User: The target is transcriptional coactivator p15 (PC4) from Marinitoga, possibly a single domain of it, and the binder is an antibody Fv.

Target sequence: MKEFDKNTREKVRIFIEEYAGKQLLHIRVFYQDLDGEWKPTKKGISLRLELAEKVLRGALDELKAGV

Starting design: VH: EVKLVESGGGLVQPGGSLSLSCAASGFTFKKYDMTWVRQPPGKALEWLALIRSKSKGETTEYSASVKGRFTISRDNSQSILYLQMNALRAEDSATYYCTRLFQKFQLSAYWGQGTTLTVSS VL: DIQMTQSPASLSVSVGETVTITCRATKNIGDDLAWYQQKQGRSPQLLVYAAEILVDGVPSRFSGSGSGTQFSLRINSLQSEDFGNYYCQHNHNKRITFGGGTKLEIK

Backbone model:
């Protein structure tokens, strides 16, 4: 799992979860509640691995174009 | 293929004891939090106990309904989850399921087929 | 502690109808909510996790929605195989909570 601070109360988590032989890449915002537990939010995407590689490459290409 | 198989259910008298086991295969057992959930005939699902993965120290949690009477444990070398049940009561009669959580979502991803406990005189 | 209130407790409906089942938490739980289907004599089967992620192989007539404290499972154009019991689940503060269940019966 990779984890990045988004702001003081939120993190972006990147991880893979498997279910029924299918793997999804999750890029999702997690929020820390008052009890200290990190909970997922609606802010994020879940992609099959083959699509995820294309999307991430596209995102990197867009960042290069913007620099 | 992830597989969870419960066993050890049966008929027990009130006040008796019974140990359930859940044989796990198809995944790296020690990396996952595991739970026991029961369902009395015709009734809702009730969570009983949770034991965390090895890297989380295998710490445990219990519902109020079973705390002090039931003990969850795991054998990571054999990939077996256990539930030791003592001081059994009629209301403990149910089908007992073991479940495996997702690693990052705190939800039951996989369920066994269940094993049935009947507590009666 | 978080209470999970699931409604309705039962529904009697016809094939082809659309149903909505709700689950309400007493505290904000983010999106970490699952929906399960349990057919007579079987163990529960996961339908939806993270409130809205449909498990592969589950028919597209099922959808999950909601966030925070209010969640719904919707079944469009109900089929005969959809009858059974439905449960929501959340894990908070190292405790797992199920809703009380919804029995979906053929009318």
């Amino acid at each position: 799992m990779k984890e990045f601070d988004k702001n003081t109360r939120e993190k972006v988590r990147i991880f893979i979860e498997e279910y029924a032989g299918k793997q999804l890449l999750h890029i999702r915002v997690f929020y820390q509640d008052l009890d200290g537990e990190w909970k997922p939010t609606k802010k994020g995407i879940s992609l099959r691995l083959e699509l995820a590689e294309k999307v991430l490459r596209g995102a990197l290409d867009e960042l290069k174009a913007g620099v | 293929e992830v597989k969870l198989v419960e066993s050890g259910g049966g008929l027990v008298q009130p006040g008796g004891s019974l140990s359930l086991s859940c044989a796990a295969s198809g995944f790296t057992f020690k990396k996952y939090d595991m739970t026991w959930v029961r369902q009395p005939p015709g009734k809702a699902l009730e969570w009983l106990a949770l034991i965390r993965s090895k890297s989380k120290g295998e710490t445990t949690e219990y519902s109020a309904s079973v705390k002090g009477r039931f003990t969850i444990s795991r054998d990571n070398s054999q990939s077996i989850l256990y539930l030791q049940m003592n001081a059994l009561r009629a209301e403990d009669s149910a089908t007992y399921y073991c479940t495996r959580l997702f690693q990052k979502f705190q939800l039951s991803a996989y369920w066994g087929q269940g094993t049935t406990l009947t507590v009666s005189s | 502690d978080i209470q999970m209130t699931q409604s309705p407790a039962s529904l009697s409906v016809s094939v082809g109808e659309t149903v909505t089942i709700t689950c309400r938490a007493t505290k904000n739980i983010g999106d970490d909510l699952a929906w399960y289907q349990q057919k007579q004599g079987r163990s529960p089967q996961l339908l939806v996790y993270a409130a809205e992620i449909l498990v592969d192989g589950v028919p597209s007539r099922f959808s999950g929605s909601g966030s925070g404290t209010q969640f719904s499972l919707r079944i469009n154009s109900l089929q005969s195989e959809d009858f059974g019991n439905y449960y929501c689940q959340h894990n908070h503060n190292k405790r797992i909570t199920f809703g009380g269940g919804t029995k979906l019966e053929i009318k």

Where is the site?

Reply: It spans the target's strands and adjoining loops. Heavy CDR-H3 lies along target F15 to A20, while light CDR-L1 and CDR-L3 meet the stretch from D35 to K42. Binder residues are marked heavy or light, numbered sequentially along each chain; unmarked residues are the target's. All structures and outcomes here come from computational prediction, not from laboratory measurement.

User: What does light D32->S do?

Reply: Predicted binding is essentially unchanged. The CDR-L1 aspartate rests against P40, whereas serine leans on K39, and heavy F105 picks up R28. The starting design remains the incumbent, the best so far, on which each variant is built.

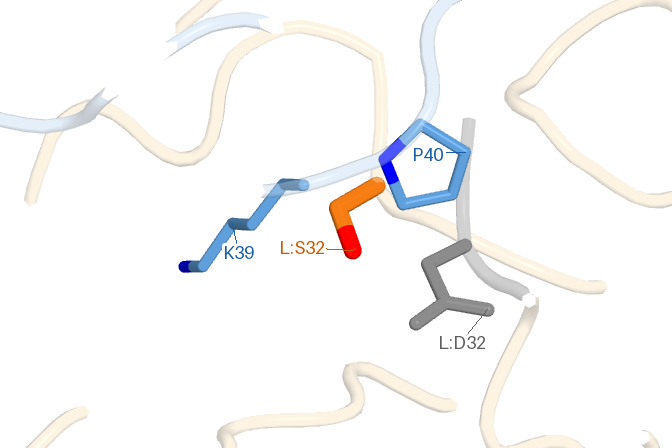
Light D32->S near target K39 and P40, with the old side chain gray, the new one orange and target residues blue. Dashes in these pictures mark polar contacts in a single prediction; the discussion ignores those that don't recur across predictions.

User: And light I29->G?

Reply: The complex is predicted to be about as stable. Isoleucine only grazes K39, while glycine hydrogen-bonds to it through the backbone. Losing the hydrogen bonds from heavy Y110 to E18 and light H92 to D35 may offset that gain. The incumbent stays.

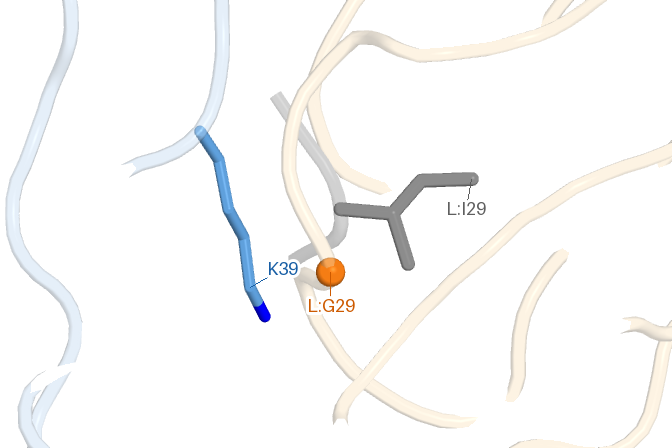
Light I29->G beside target K39.

User: What about light D32->Y?

Reply: This is predicted to destabilize the complex and is dropped. The variant has no reliable pose, so its contacts are unknown. A bulky ring may not fit where aspartate lies against P40.

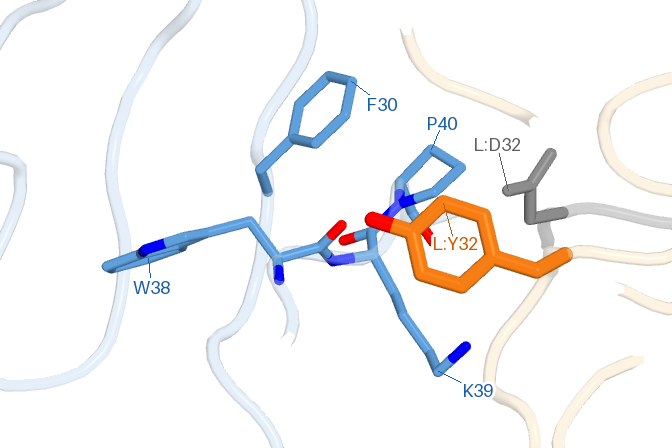
Light D32->Y, overlaid on the incumbent's pose, with target F30, W38, K39 and P40.

User: How does heavy R100->K fare?

Reply: It makes no appreciable difference to predicted binding and is not kept. This CDR-H3 arginine only brushes E18, and lysine keeps the charge without any lasting target contact.

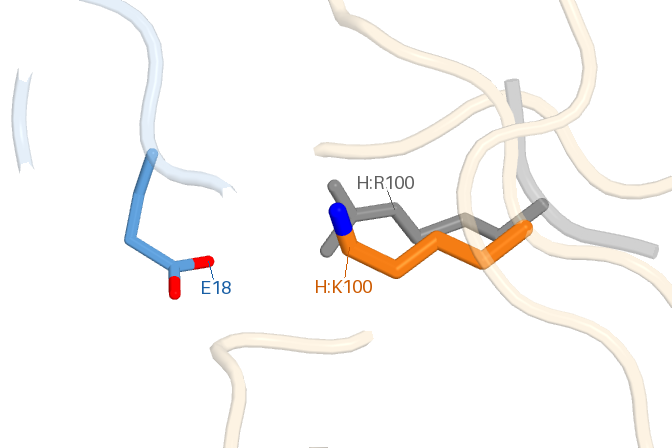
Heavy R100->K near target E18.

User: And heavy Y110->L?

Reply: The variant is predicted to bind more weakly, so tyrosine stays. At the end of CDR-H3, it packs against Y19 and hydrogen-bonds to E18 and the backbone of A20. The variant cannot be placed with confidence, but leucine lacks both ring and hydroxyl, which plausibly explains the loss.

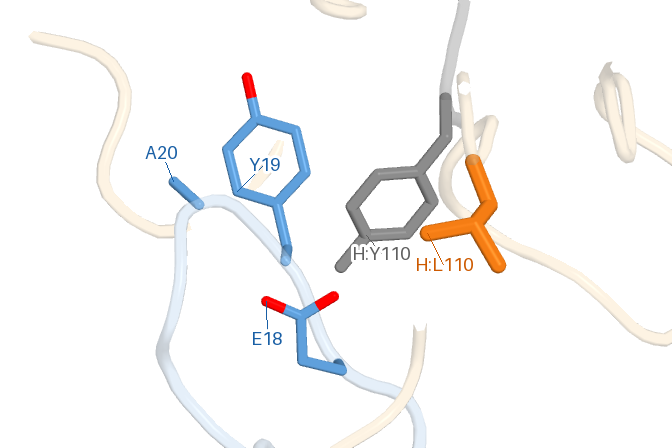
Heavy Y110->L with target E18, Y19 and A20.

User: What happens with heavy K104->Y?

Reply: It is predicted to boost binding greatly, and this variant becomes the incumbent. Both CDR-H3 residues lie against M1 and F15 and make a backbone hydrogen bond to E17; heavy F105 now also reaches F30. Such similar contacts do not fully explain the gain, but an aromatic ring probably suits the greasy methionine and phenylalanine better than a flexible, charged lysine.

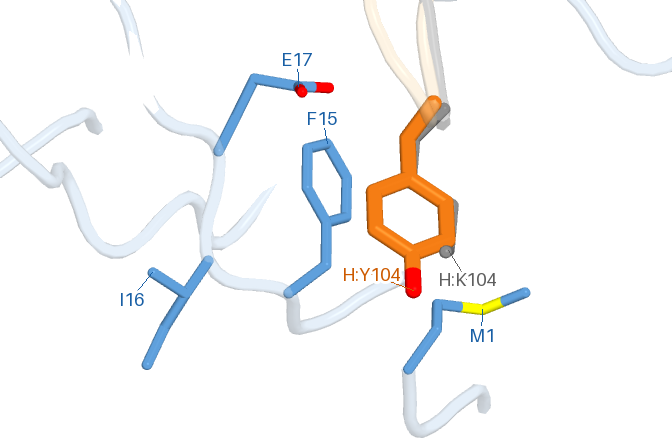
Heavy K104->Y with target M1, F15, I16 and E17.

User: What about light G30->V?

Reply: Predicted binding holds level, and the incumbent stands. Valine in CDR-L1 packs against target Y31, which glycine hardly reaches, yet the extra contact brings no evident benefit.

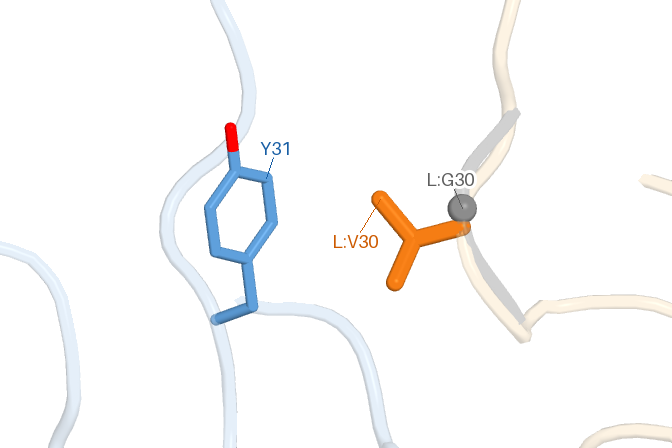
Light G30->V beside target Y31.

User: What does light D32->S do on this incumbent?

Reply: Here it is predicted to diminish binding and is set aside. The aspartate now packs against K39 and forms a salt bridge with it. Serine only skims that lysine, so the lost charge pairing is the likely cost.

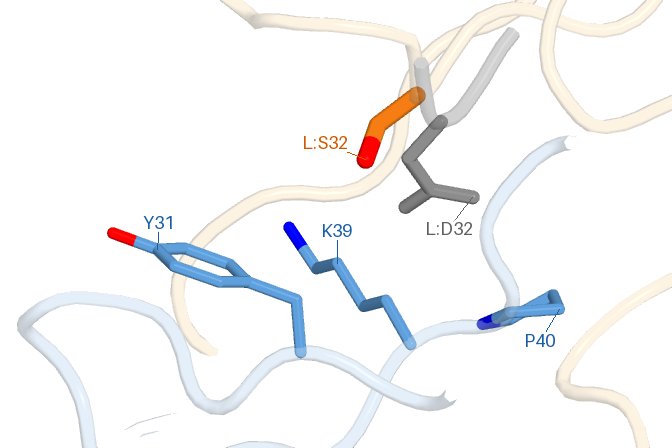
Light D32->S with target Y31, K39 and P40.

User: And heavy F102->Y + F105->K + Y110->L?

Reply: The combination is predicted to destabilize the complex severely and is discarded. In the incumbent, heavy F102 covers E17 and Y19, heavy F105 nestles among F15, H26, F30 and P40, and heavy Y110 holds E18 to A20. No trustworthy pose emerges for the variant. Lysine seems ill suited to that largely nonpolar patch, and the leucine is already unfavorable alone in an earlier design, but the blame cannot be apportioned.

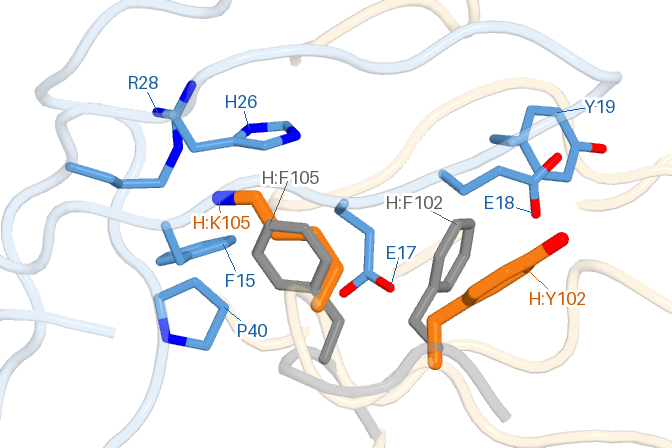
Heavy F105->K and F102->Y, overlaid on the incumbent's pose, with target F15, E17, Y19, H26 and P40.

User: How about heavy Y104->N + light D31->Y + light N93->Q?

Reply: Weaker binding is predicted, so the incumbent holds. The asparagine keeps F15 and adds a hydrogen bond to E17 but loses M1. The light tyrosine gives up the aspartate's salt bridge and hydrogen bond to K42, barely reaching it or target Y31. The glutamine swaps a backbone hydrogen bond to E37 for bonds to D33 and K39, and packs on D33 and D35. Reduced nonpolar cover and the looser hold on K42 are both plausible causes, though neither is isolated.

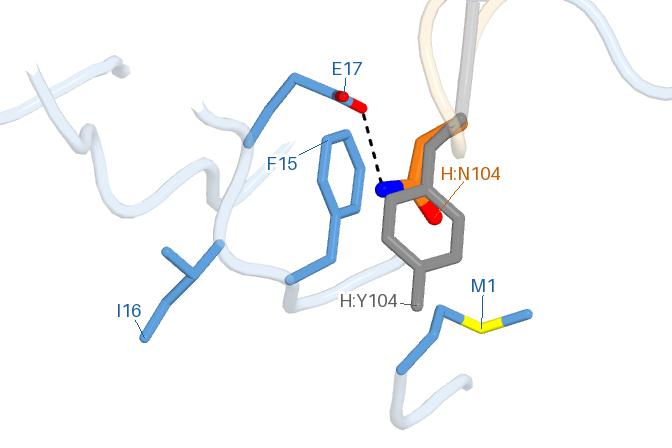
Heavy Y104->N with target M1, F15, I16 and E17.

User: What about heavy F105->L + heavy L107->F + light N93->G?

Reply: Together they are predicted to stabilize the complex, giving a new incumbent. Heavy L105 keeps F15 and touches E17, relinquishing H26, F30 and P40. Heavy F107 grazes P40, where leucine has no steady contact. In CDR-L3, glycine trades the backbone hydrogen bond to E37 for bonds to D33 and K39, while light K94 shifts from hydrogen-bonding E37 to packing against it. Glutamine makes the same trade in the previous variant, so those bonds alone guarantee nothing, and no single substitution can take the credit.

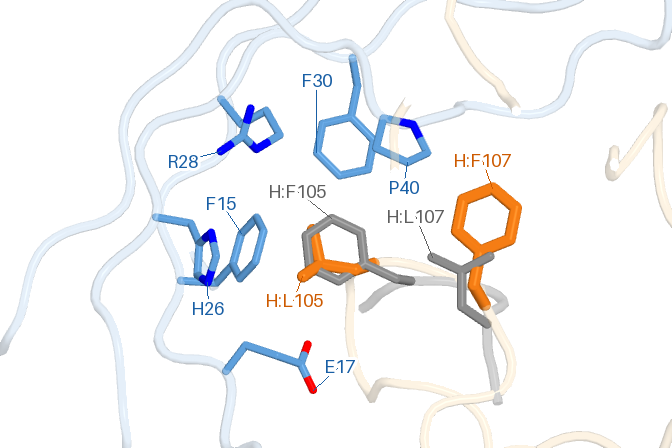
Heavy F105->L and L107->F with target F15, E17, H26, F30 and P40.

User: And light D32->S in this setting?

Reply: Now it is predicted to boost binding, and it joins the incumbent. Here the aspartate packs against K39 without a salt bridge, so there is probably less to lose when serine barely reaches it. Heavy Q106 gains P40 and light H92 gains D33, although heavy R100 loses a salt bridge to E18. The smaller residue may let neighboring loops settle; its value evidently depends on its surroundings.

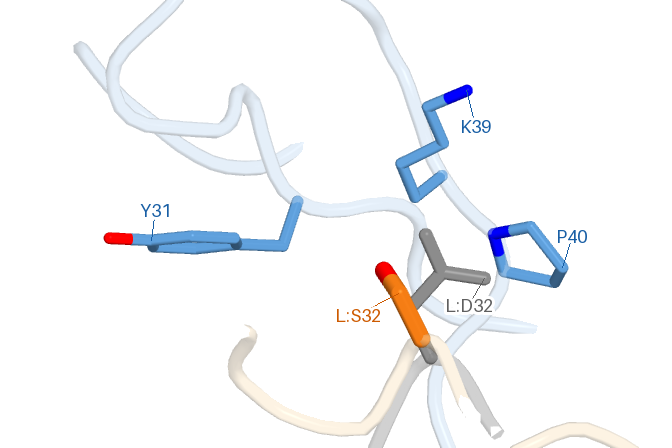
Light D32->S with target Y31, K39 and P40.

User: What does heavy Y104->F do?

Reply: The variant is predicted to bind about equally well, and tyrosine is retained. Phenylalanine preserves the packing on M1 and F15 and the backbone bond to E17, suggesting that the ring matters and the hydroxyl is dispensable.

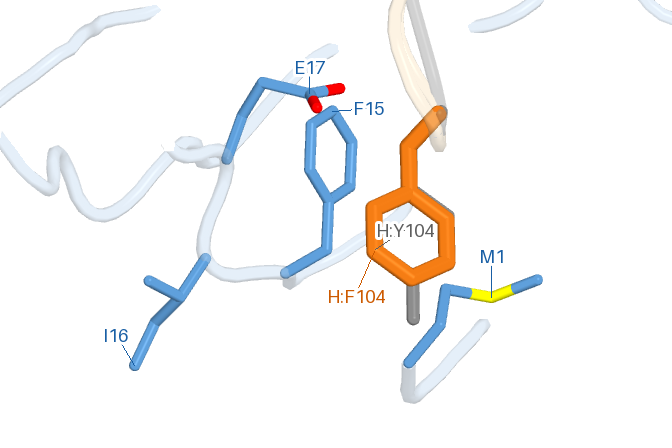
Heavy Y104->F with target M1, F15, I16 and E17.

User: How does heavy S55->E + light G30->V + light I53->L fare?

Reply: Predicted stability hardly moves, so none is adopted. Heavy position 55 stays clear of the target, valine meets target Y31, and the CDR-L2 leucine keeps R28 but lets go of K42. Elsewhere, changes may cancel: heavy R52 gains a salt bridge to E37, for instance, while heavy Q106 loses P40.

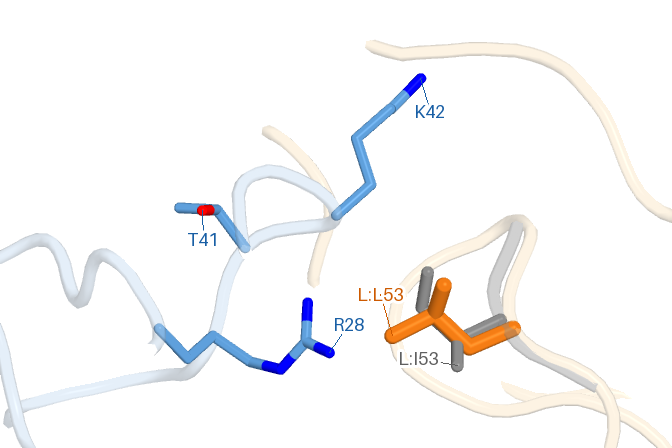
Light I53->L with target R28, T41 and K42.

User: And light G30->V alone on this incumbent?

Reply: Predicted binding is again unaffected, and glycine stays. Valine adds packing on target Y31 and heavy R52 pairs with E37, but heavy Q106 leaves P40 and light K94 moves from E37 to D35. The contacts seem to be rearranged without net gain.

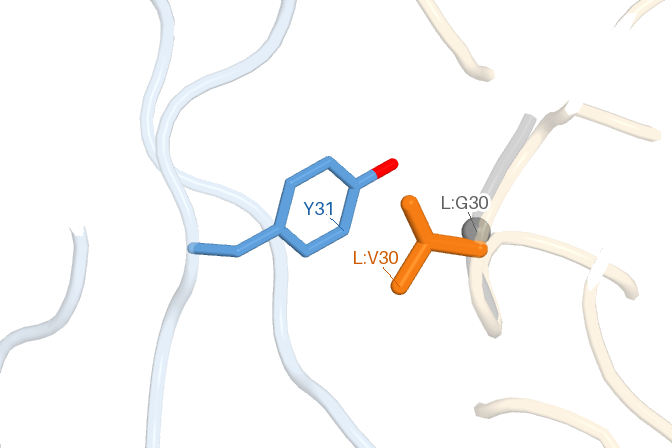
Light G30->V beside target Y31.

User: What about light N28->R?

Reply: It is neutral in the predictions and is not carried forward. The CDR-L1 asparagine scarcely touches L34, and arginine finds no stable partner for its charge.

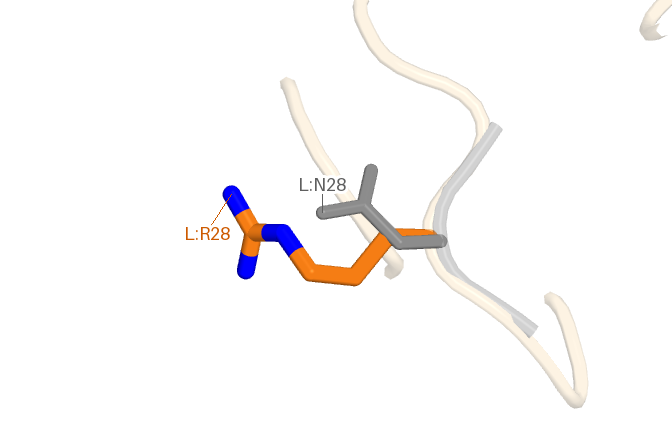
Light N28->R, with no target residue close enough to draw.

User: And heavy K31->D + light G30->V + light V55->A?

Reply: The predicted complex is neither more nor less stable, leaving the incumbent in place. Heavy position 31 makes no steady contact with either charge, light V30 meets target Y31, and light A55 still packs against Y19 despite being smaller. Heavy R52 again pairs with E37, while heavy Q106 slides from P40 to K39.

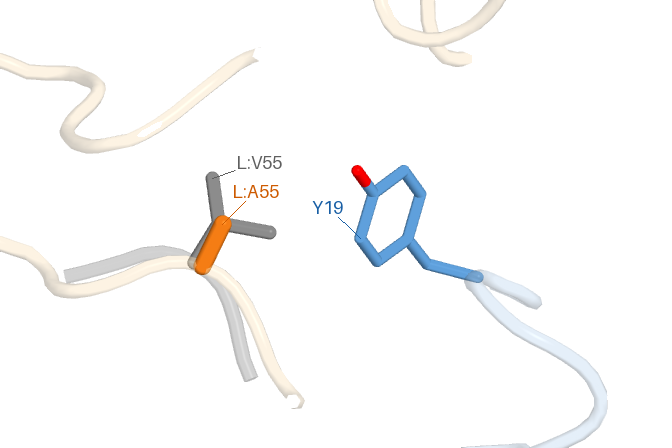
Light V55->A beside target Y19.

User: What does light D56->E do?

Reply: Predicted binding stays much the same, so aspartate remains. Both acids in CDR-L2 form a salt bridge with K22, and the longer glutamate adds packing against it to no clear advantage.

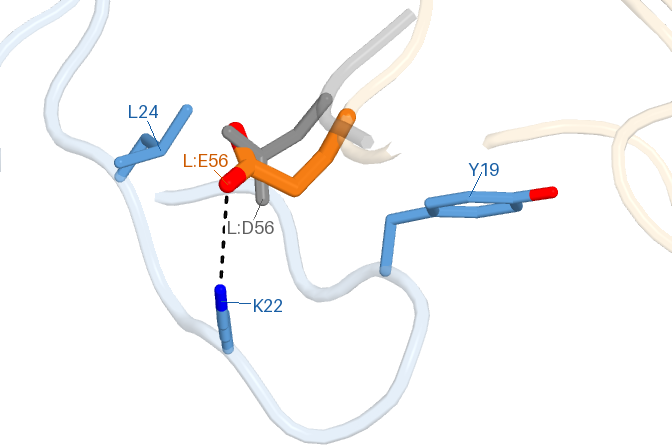
Light D56->E with target Y19, K22 and L24.

User: Which design comes out best overall?

Reply: It carries heavy K104->Y + F105->L + L107->F and light D32->S + N93->G. It is predicted to bind far more tightly than the start, with a confidently modelled interface.

Final design: VH: EVKLVESGGGLVQPGGSLSLSCAASGFTFKKYDMTWVRQPPGKALEWLALIRSKSKGETTEYSASVKGRFTISRDNSQSILYLQMNALRAEDSATYYCTRLFQYLQFSAYWGQGTTLTVSS VL: DIQMTQSPASLSVSVGETVTITCRATKNIGDSLAWYQQKQGRSPQLLVYAAEILVDGVPSRFSGSGSGTQFSLRINSLQSEDFGNYYCQHNHGKRITFGGGTKLEIK

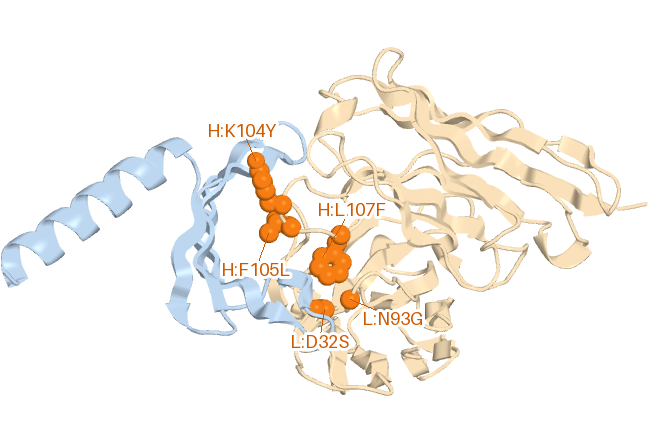
The whole final complex, with the target pale blue, the binder pale orange and side chains that differ from the start as orange spheres.

User: What does this target want from a binder?

Reply: The predictions favor a CDR-H3 that hydrogen-bonds to E17 through its backbone and covers the nearby nonpolar side chains. That means tyrosine or phenylalanine at heavy 104 over M1 and F15, a hydrophobic residue at heavy 105 against F15, and heavy F102 and Y110 against Y19, with the tyrosine also bonding to A20.

On the light chain, the best model pairs acids with target lysines: light D31 and E52 with K42, and light D56 with K22, where glutamate serves equally well. Light N91 and G93 hold K39 through their backbones. Light 32 is best kept small, with aspartate preferred when it forms a salt bridge to K39 and serine acceptable or better otherwise.

The predictions argue against tyrosine at light 32 and leucine at heavy 110. Lysine at heavy 105, asparagine at heavy 104 and tyrosine at light 31 are suspect, though seen only in combinations. Extra packing on target Y31, or new charges that find no partner, bring no predicted benefit.